The target is a rhodanese domain protein from Alphaproteobacteria, possibly one domain of a longer chain, and the binder is a nanobody. Its site is mostly loops, presenting backbone groups and prolines alongside charged and aromatic side chains. All structures and changes in binding described here are computed, and none is measured.

Target sequence: MPEEAVVAPQVCITVGVTRCAVPGPDGPLDIRRIADPKHRLSPEWAHTSRPAPPAVLQPLVPVPGVVPLGELELIEALQDPYILIVDSRKPEQFARYTIPGAINLPFTDPETALEALGCRRTGDGWDCSGARPVAMFCNGVWCGQSPTLIHKLTAAGFPPGHIYYYRNGLQGWLLQGLSVWTPGEADVFHI

Starting nanobody: QVQLVESGGGLVQPGGSLRLSCAASGFTVRRALMGWYRQAPGKQRELVARFFIGHGAYYADSVKGRFTISGDNAKNTVYLQMNSLKPEDTAVYYCNAEVYRDRYDPRGYEYWGQGTQVTVSS

Predicted complex (target, then binder):
């Protein structure tokens, strides 16, 4: 093979950064962008239009006080070993692949999500004074799963200022050639 | 070894201000749910304020607008700025930390300081 490919400039996540190690449940996971600049998004993720319902564009800020994230801000959150990264999609979507290090708190079960995120059930509802910071995502800007969970959590008293919303979701992540992971596996991969 | 050491308590006139400090060791305050509780004589201990540094804070209704929780990552210290103090704020104030070993732990490990007395003279 020609040695030109070996010496070519690397594709970078951002200036001076070609890869990031993030904490995973069984050790560090590496995130990088696909090295081939001619790589294209897979057909599954490349549709520009999707049926409504359920696919409609979601607001940048679903609930006042929620903080929107881009890719670099999500990577920063992934590197923080204490911030929960939540895939709010259905379990079967999560199980195929997700953002490395994410846990699954499906939008269909807000009570389990409240408990996992540091709220405690009371006789009249929920005590969320111990709420943990969380970054939440689903499939993309057209995906209502995360905004639905965000509305349900905040309606129960979860503080909106502890919620970070990665609106671009898995589609936006994949469009940037970023690594994904099947939960329980030792290594990341690209699609 | 986790340790929380409060300071800054004392006697103050109504309407005055105090700043409490909680110096932590054995963990990084940035990565813990840090808080202040208080206990007046004959009363149950109550939450005053809690936060993760850099995120929104919770305040009890009785102190909202008067008290501010903050942190200094470089000094590994959390503060409670108490303004417009009232006699009913008289209590022992305790620093509390819920320390997470990593994001996958379902809850943090809880630690308490020894407390510092705040007395607002009437």

Numbering runs sequentially along each chain and follows no antibody scheme. The site centers on the target's Asp80–Ile83 and Ser129–Pro133 loops, flanked by Pro23–Pro25, Gly101, Ile103, His162 and Tyr164. Each trial mutates the baseline, the best design so far, beginning with the starting nanobody.

## Trial 1: positions 50, 52 and 100

Tyrosine in place of Arg50, tryptophan in place of Phe52 and serine in place of Tyr100 are together predicted to disfavor binding strongly. In the baseline, Arg50 sits near the target's like-charged Arg120, Phe52 rests on target Arg132 and Pro133, and Tyr100 lies against target Tyr82 and Arg132. The variant cannot be placed reliably. Any relief of charge repulsion may be outweighed by altering both rings beside the target's Arg132.

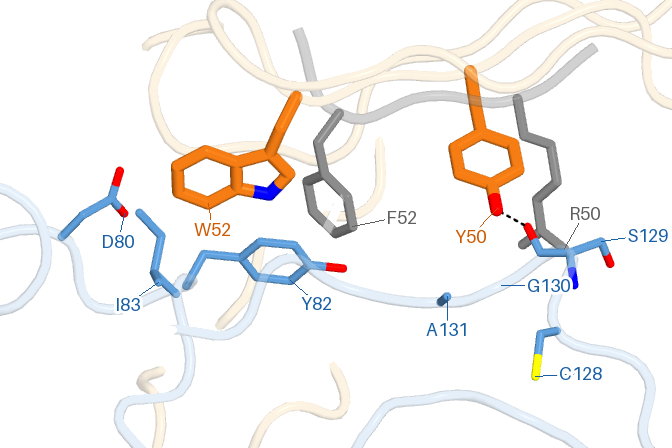
Tryptophan in place of Phe52 and tyrosine in place of Arg50 near target Tyr82, Ile83 and Cys128–Ala131, with old side chains gray, new ones orange and target residues blue. Only one of the repeated predictions is pictured each time, with dashes for its possible hydrogen bonds; the text goes by what most predictions agree on, which may be fewer bonds.

## Trial 2: positions 31 and 103

For the variant with leucine in place of Arg31 and methionine in place of Arg103, predicted affinity declines steeply. Arg31 in CDR1 leans on the target's Tyr82, while Arg103 in CDR3 hydrogen-bonds to the backbone of target Leu78, Asp80 and Ile83. Methionine has no side-chain donors for those bonds. That is a plausible cost, but the variant's pose is uncertain and neither mutation is tested alone.

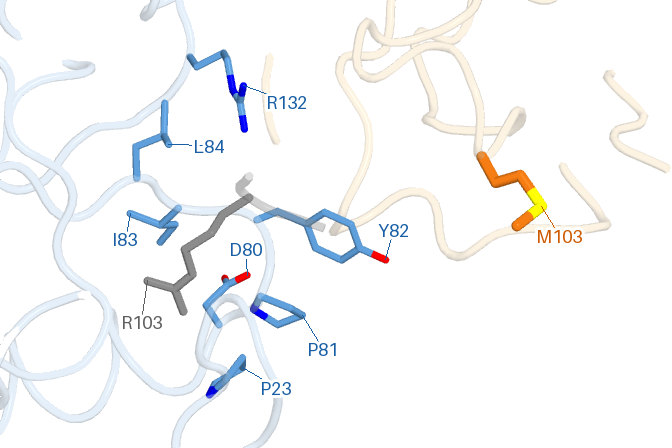
Methionine in place of Arg103, overlaid on the baseline pose near target Asp80–Leu84.

## Trial 3: positions 52, 103 and 104

The binder bearing arginine in place of Phe52, proline in place of Arg103 and phenylalanine in place of Tyr104 is predicted to fall far below the baseline. No dependable pose emerges, and each mutation is suspect. Arginine brings positive charge toward the target's Arg132, proline lacks both Arg103's donors and its backbone NH, and phenylalanine lacks the hydroxyl of Tyr104, which hydrogen-bonds to the target's Gly101 backbone.

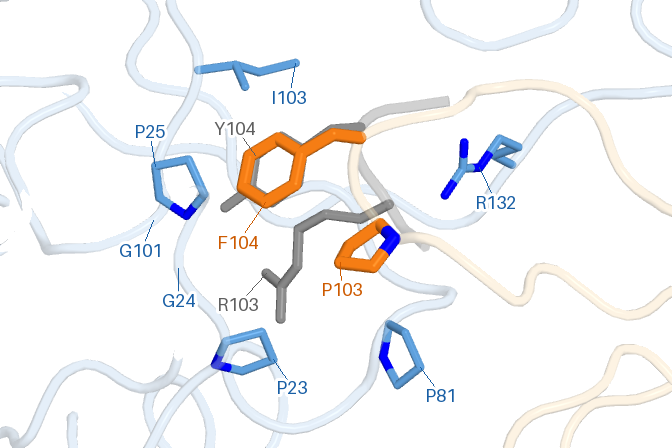
Proline in place of Arg103 and phenylalanine in place of Tyr104 near target Pro23–Pro25, Pro81 and Gly101.

## Trial 4: positions 30, 54 and 58

With tyrosine in place of Arg30, phenylalanine in place of Gly54 and asparagine in place of Tyr58, the affinity prediction is a large decline. Arg30 forms a salt bridge with the target's Asp80, Gly54 grazes target Tyr164, and Tyr58 covers target Ser129. The variant loses that charge pair and adds bulk where there was no side chain. Without a trustworthy pose, the costs cannot be separated.

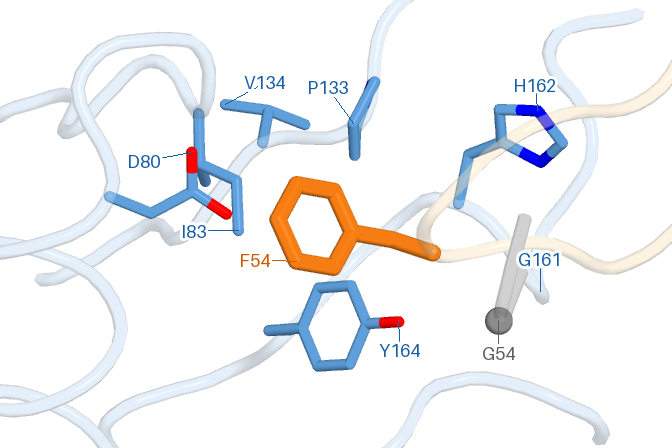
Phenylalanine in place of Gly54, overlaid on the baseline pose near target Pro133, His162 and Tyr164.

## Trial 5: positions 100 and 104

Arginine in place of Tyr100 and threonine in place of Tyr104, both in CDR3, are predicted to disfavor binding heavily. The variant finds no convincing position on the target. Arginine would confront the target's Arg132 with a like charge, and threonine is probably too short to cover target Gly24, Pro25 and Ile103 as Tyr104 does.

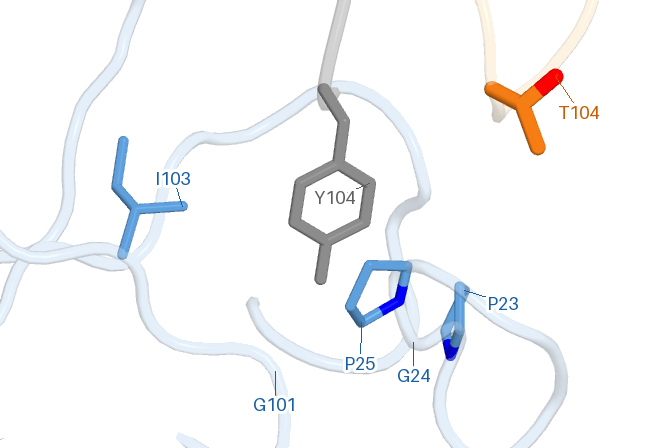
Threonine in place of Tyr104, overlaid on the baseline pose near target Pro23–Pro25, Gly101 and Ile103.

## Trial 6: positions 31 and 52

For the variant with asparagine in place of Arg31 and arginine in place of Phe52, predicted affinity drops sharply. Its placement is unresolved. Asparagine offers less length to lay against the target's Tyr82, and, as in trial 3, a cation replaces the ring beside target Arg132. Either could be responsible.

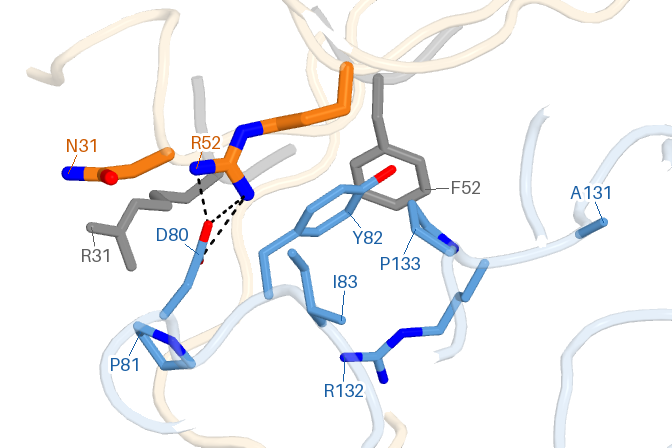
Arginine in place of Phe52 and asparagine in place of Arg31 near target Tyr82, Arg132 and Pro133.

## Trial 7: position 52

The binder bearing tyrosine in place of Phe52 is predicted to outperform the baseline. The CDR2 ring still rests on the target's Arg132 and Pro133, and the added hydroxyl shows no hydrogen bond of its own.

The differences lie elsewhere. Binder His55 gains contact with target His162, binder Arg103 bonds to the target's Ala77 backbone, and binder Tyr104 settles against target Gly101. Meanwhile binder Gly56 loses its bond to target His162, and binder Tyr100 and Arg103 leave target Tyr82. The benefit may come from a small reseating of the interface. Tyr52 is carried forward.

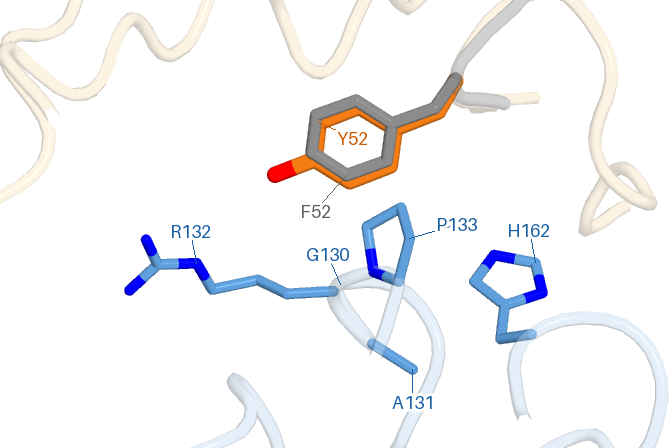
Tyrosine in place of Phe52 near target Arg132, Pro133 and His162.

## Trial 8: positions 99, 102 and 110

With lysine in place of Val99, asparagine in place of Asp102 and glutamine in place of Glu110, the affinity prediction is a decline from the baseline. These CDR3 positions are peripheral: Lys99 just reaches the target's Tyr82, Asn102 keeps only a faint contact with target Pro81, and position 110 stays clear.

Elsewhere, binder Arg50 loses its hold on target Ser129, and binder Leu33 shifts from target Gly130 to Pro133. New contacts from binder Arg31 to target Tyr82 and binder Leu47 to target Ser129 apparently do not compensate.

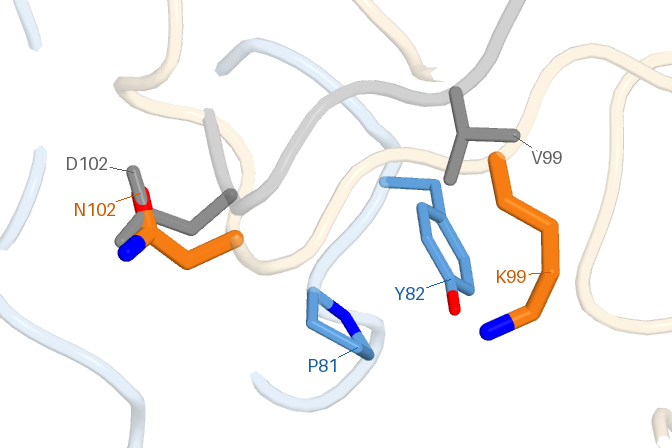
Asparagine in place of Asp102 and lysine in place of Val99 near target Pro81 and Tyr82.

## Trial 9: positions 99 and 106

Lysine in place of Val99 and serine in place of Pro106 are together predicted to disfavor binding. Neither position has a lasting contact with the target before or after, so the contacts do not explain the result. Losing proline might loosen CDR3.

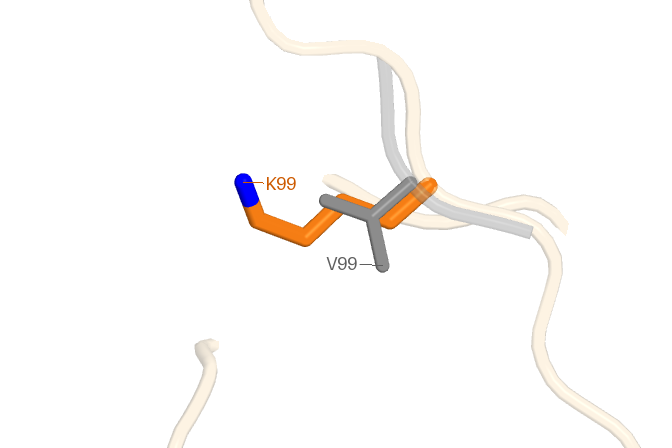
Lysine in place of Val99, with no target residue near enough to draw.

## Trial 10: positions 101, 102 and 108

For the variant with lysine in place of Arg101, asparagine in place of Asp102 and alanine in place of Gly108, predicted affinity improves. Position 101 still brushes the target's Tyr82, position 102 still skims target Pro81 and Arg132 while leaving Tyr82, and position 108 stays off the target. These contacts offer no explanation, though an effect on CDR3 shape is possible. All three mutations enter the baseline.

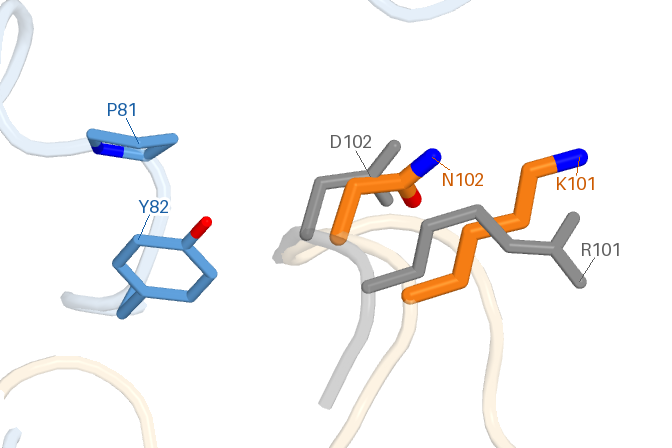
Asparagine in place of Asp102 and lysine in place of Arg101 near target Pro81 and Tyr82.

## Trial 11: positions 99 and 104

The binder bearing lysine in place of Val99 and tryptophan in place of Tyr104 is predicted to surpass the baseline. Lys99 makes no sustained target contact. Trp104 keeps tyrosine's contacts with target Gly24, Pro25, Gly101 and Ile103, including the hydrogen bond to the Gly101 backbone, and trades a bond to target Pro23 for packing against it. Binder Arg103 gains contact with target Leu84 but loses bonds to target Pro23 and Pro81.

A broad ring with an NH donor plausibly suits this patch of prolines and exposed backbone, although neither mutation is isolated. Both are carried forward.

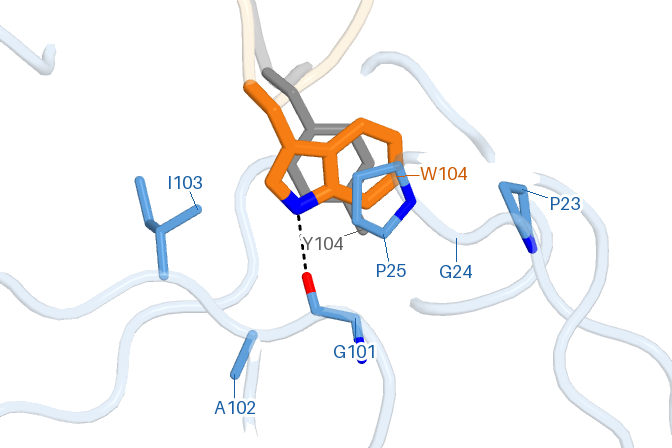
Tryptophan in place of Tyr104 near target Pro23–Pro25 and Gly101–Ile103.

## Trial 12: position 33

With phenylalanine in place of Leu33, the affinity prediction falls far below the baseline. Leu33 in CDR1 fits against the target's Gly130, and this mutation alone leaves the complex without a reliable pose. Glycine lets a partner come right up to the backbone, so there may be no room for a larger, rigid ring.

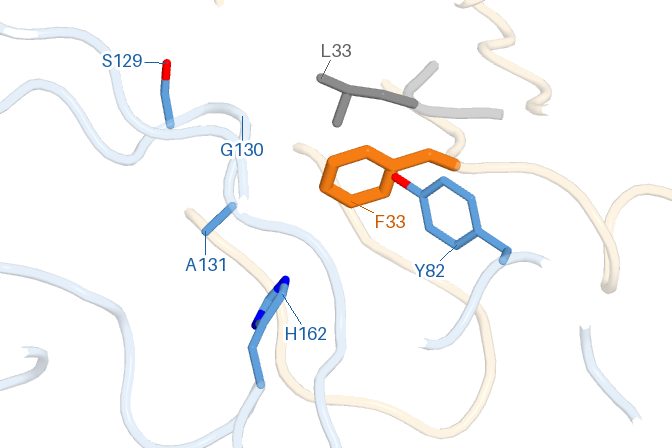
Phenylalanine in place of Leu33 near target Tyr82 and Ser129–Ala131.

## Trial 13: positions 58 and 104

Arginine in place of Tyr58 and histidine in place of Trp104 are predicted to disfavor binding strongly. The variant's position is uncertain. Arginine removes the flat ring over the target's Ser129, while histidine, though it can donate a hydrogen bond, would cover less of target Pro23–Pro25 and Ile103.

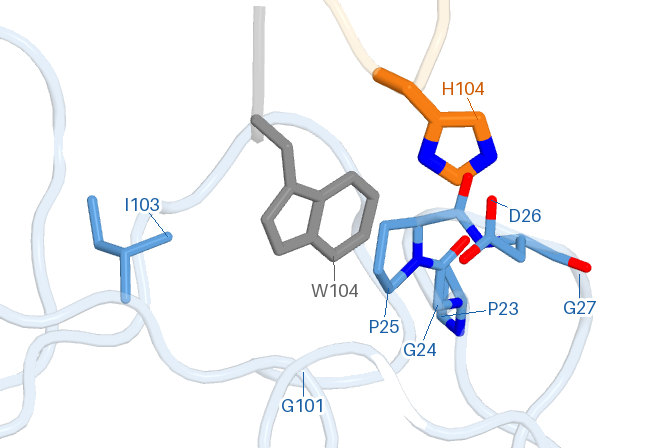
Histidine in place of Trp104, overlaid on the baseline pose near target Pro23–Gly27, Gly101 and Ile103.

## Trial 14: positions 33 and 52

For the variant with phenylalanine in place of Leu33 and leucine in place of Tyr52, predicted affinity declines steeply. Again no credible pose appears. Phe33 does this alone in trial 12, so a smaller residue at 52 does not rescue it. The cost of removing the ring from target Arg132 and Pro133 remains unknown.

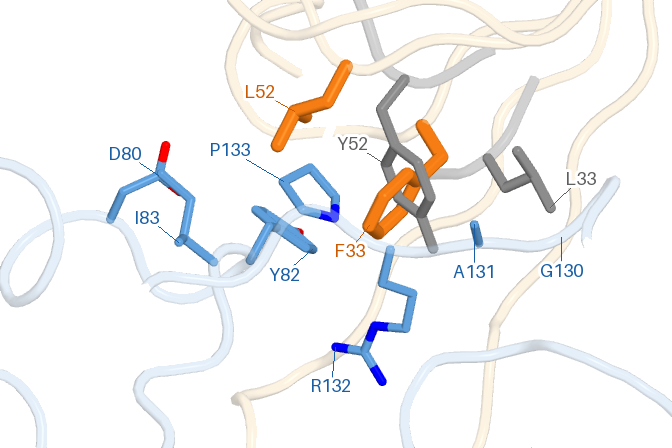
Leucine in place of Tyr52 and phenylalanine in place of Leu33 near target Gly130–Pro133.

## Trial 15: positions 58 and 100

The binder bearing leucine in place of Tyr58 and glutamate in place of Tyr100 is predicted to trail the baseline by a wide margin. Glutamate could in principle pair with the target's Arg132, but the variant cannot be placed with confidence. Losing the rings against target Ser129 and Arg132 may outweigh any charge attraction.

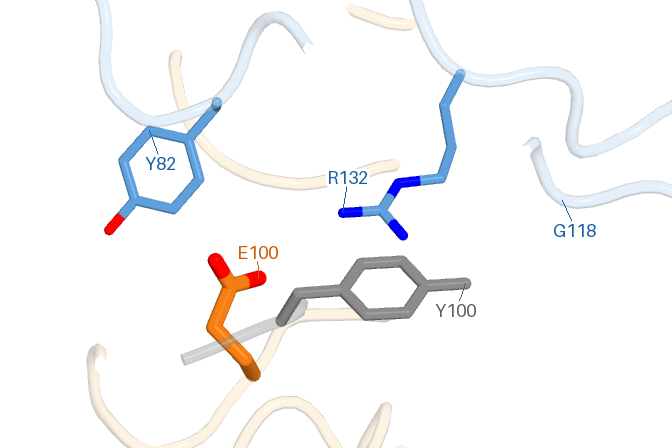
Glutamate in place of Tyr100, overlaid on the baseline pose near target Tyr82, Gly118 and Arg132.

## Trial 16: position 100

With histidine in place of Tyr100, the affinity prediction is a large decline. His100 still lies against the target's Arg132 and even adds a hydrogen bond to it, while binder Arg103 loses contact with target Leu84. The contacts hardly account for so large a drop. Tyrosine's larger, electron-rich face may suit arginine better, which also fits the trials with serine, arginine and glutamate here.

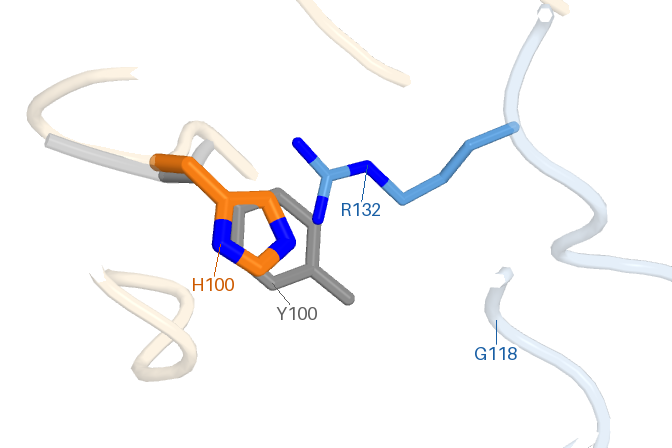
Histidine in place of Tyr100 near target Gly118 and Arg132.

## Trial 17: position 58

Isoleucine in place of Tyr58, within CDR2, is predicted to disfavor binding heavily. Ile58 still touches the target's Ser129, but binder Arg50 loses its hydrogen bond to that residue's backbone. Tyrosine's ring may help hold this arrangement together, a reading consistent with the variants carrying asparagine, arginine and leucine here.

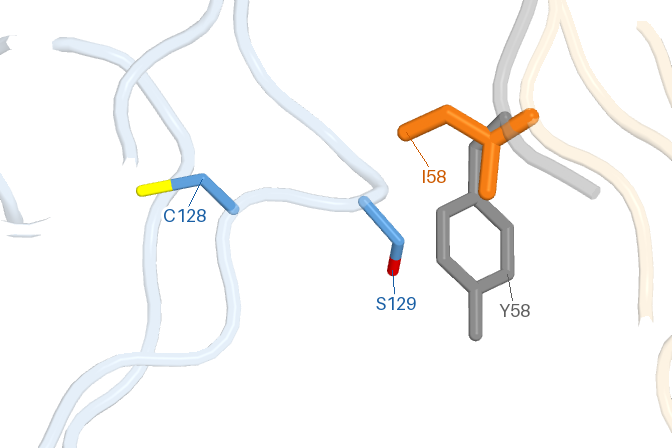
Isoleucine in place of Tyr58 near target Cys128 and Ser129.

## The resulting design

The best design is that of trial 11, which differs from the start by Tyr52, Lys99, Lys101, Asn102, Trp104 and Ala108. It has a confidently modelled interface and is predicted to bind far better than the starting nanobody.

Final sequence: QVQLVESGGGLVQPGGSLRLSCAASGFTVRRALMGWYRQAPGKQRELVARFYIGHGAYYADSVKGRFTISGDNAKNTVYLQMNSLKPEDTAVYYCNAEKYKNRWDPRAYEYWGQGTQVTVSS

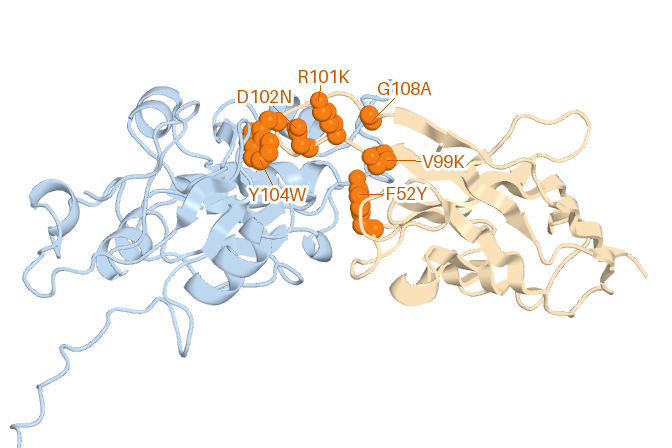
The final complex, with the target pale blue, the binder pale orange and side chains that differ from the start as orange spheres.

## What the target wants

The predictions favor aromatic side chains at four binder positions: tyrosine at 52 against target Arg132 and Pro133, tyrosine at 100 against target Arg132, tyrosine at 58 over target Ser129, and a large ring with a hydrogen-bond donor at 104 across target Pro23–Pro25, Gly101 and Ile103. The best design has tryptophan there.

They also favor keeping the polar network, though its residues are never mutated singly. Binder Arg103 bonds to the backbone of target Ala77, Leu78, Asp80 and Ile83. Binder Arg30 and Glu98 form salt bridges with target Asp80 and Arg120, respectively, while binder Arg50 bonds to target Ser129 and binder His55 to target Tyr164. Binder Arg31 rests on target Tyr82.

The clearest things to avoid are phenylalanine for the binder's Leu33, histidine for its Tyr100 and isoleucine for its Tyr58, each enough for a large predicted loss. Every variant that puts arginine at 52 or 100, beside the target's Arg132, also fares poorly, though always alongside other mutations. Peripheral CDR3 mutations go either way, and the predictions favor making them while the contacting rings and arginines stay in place.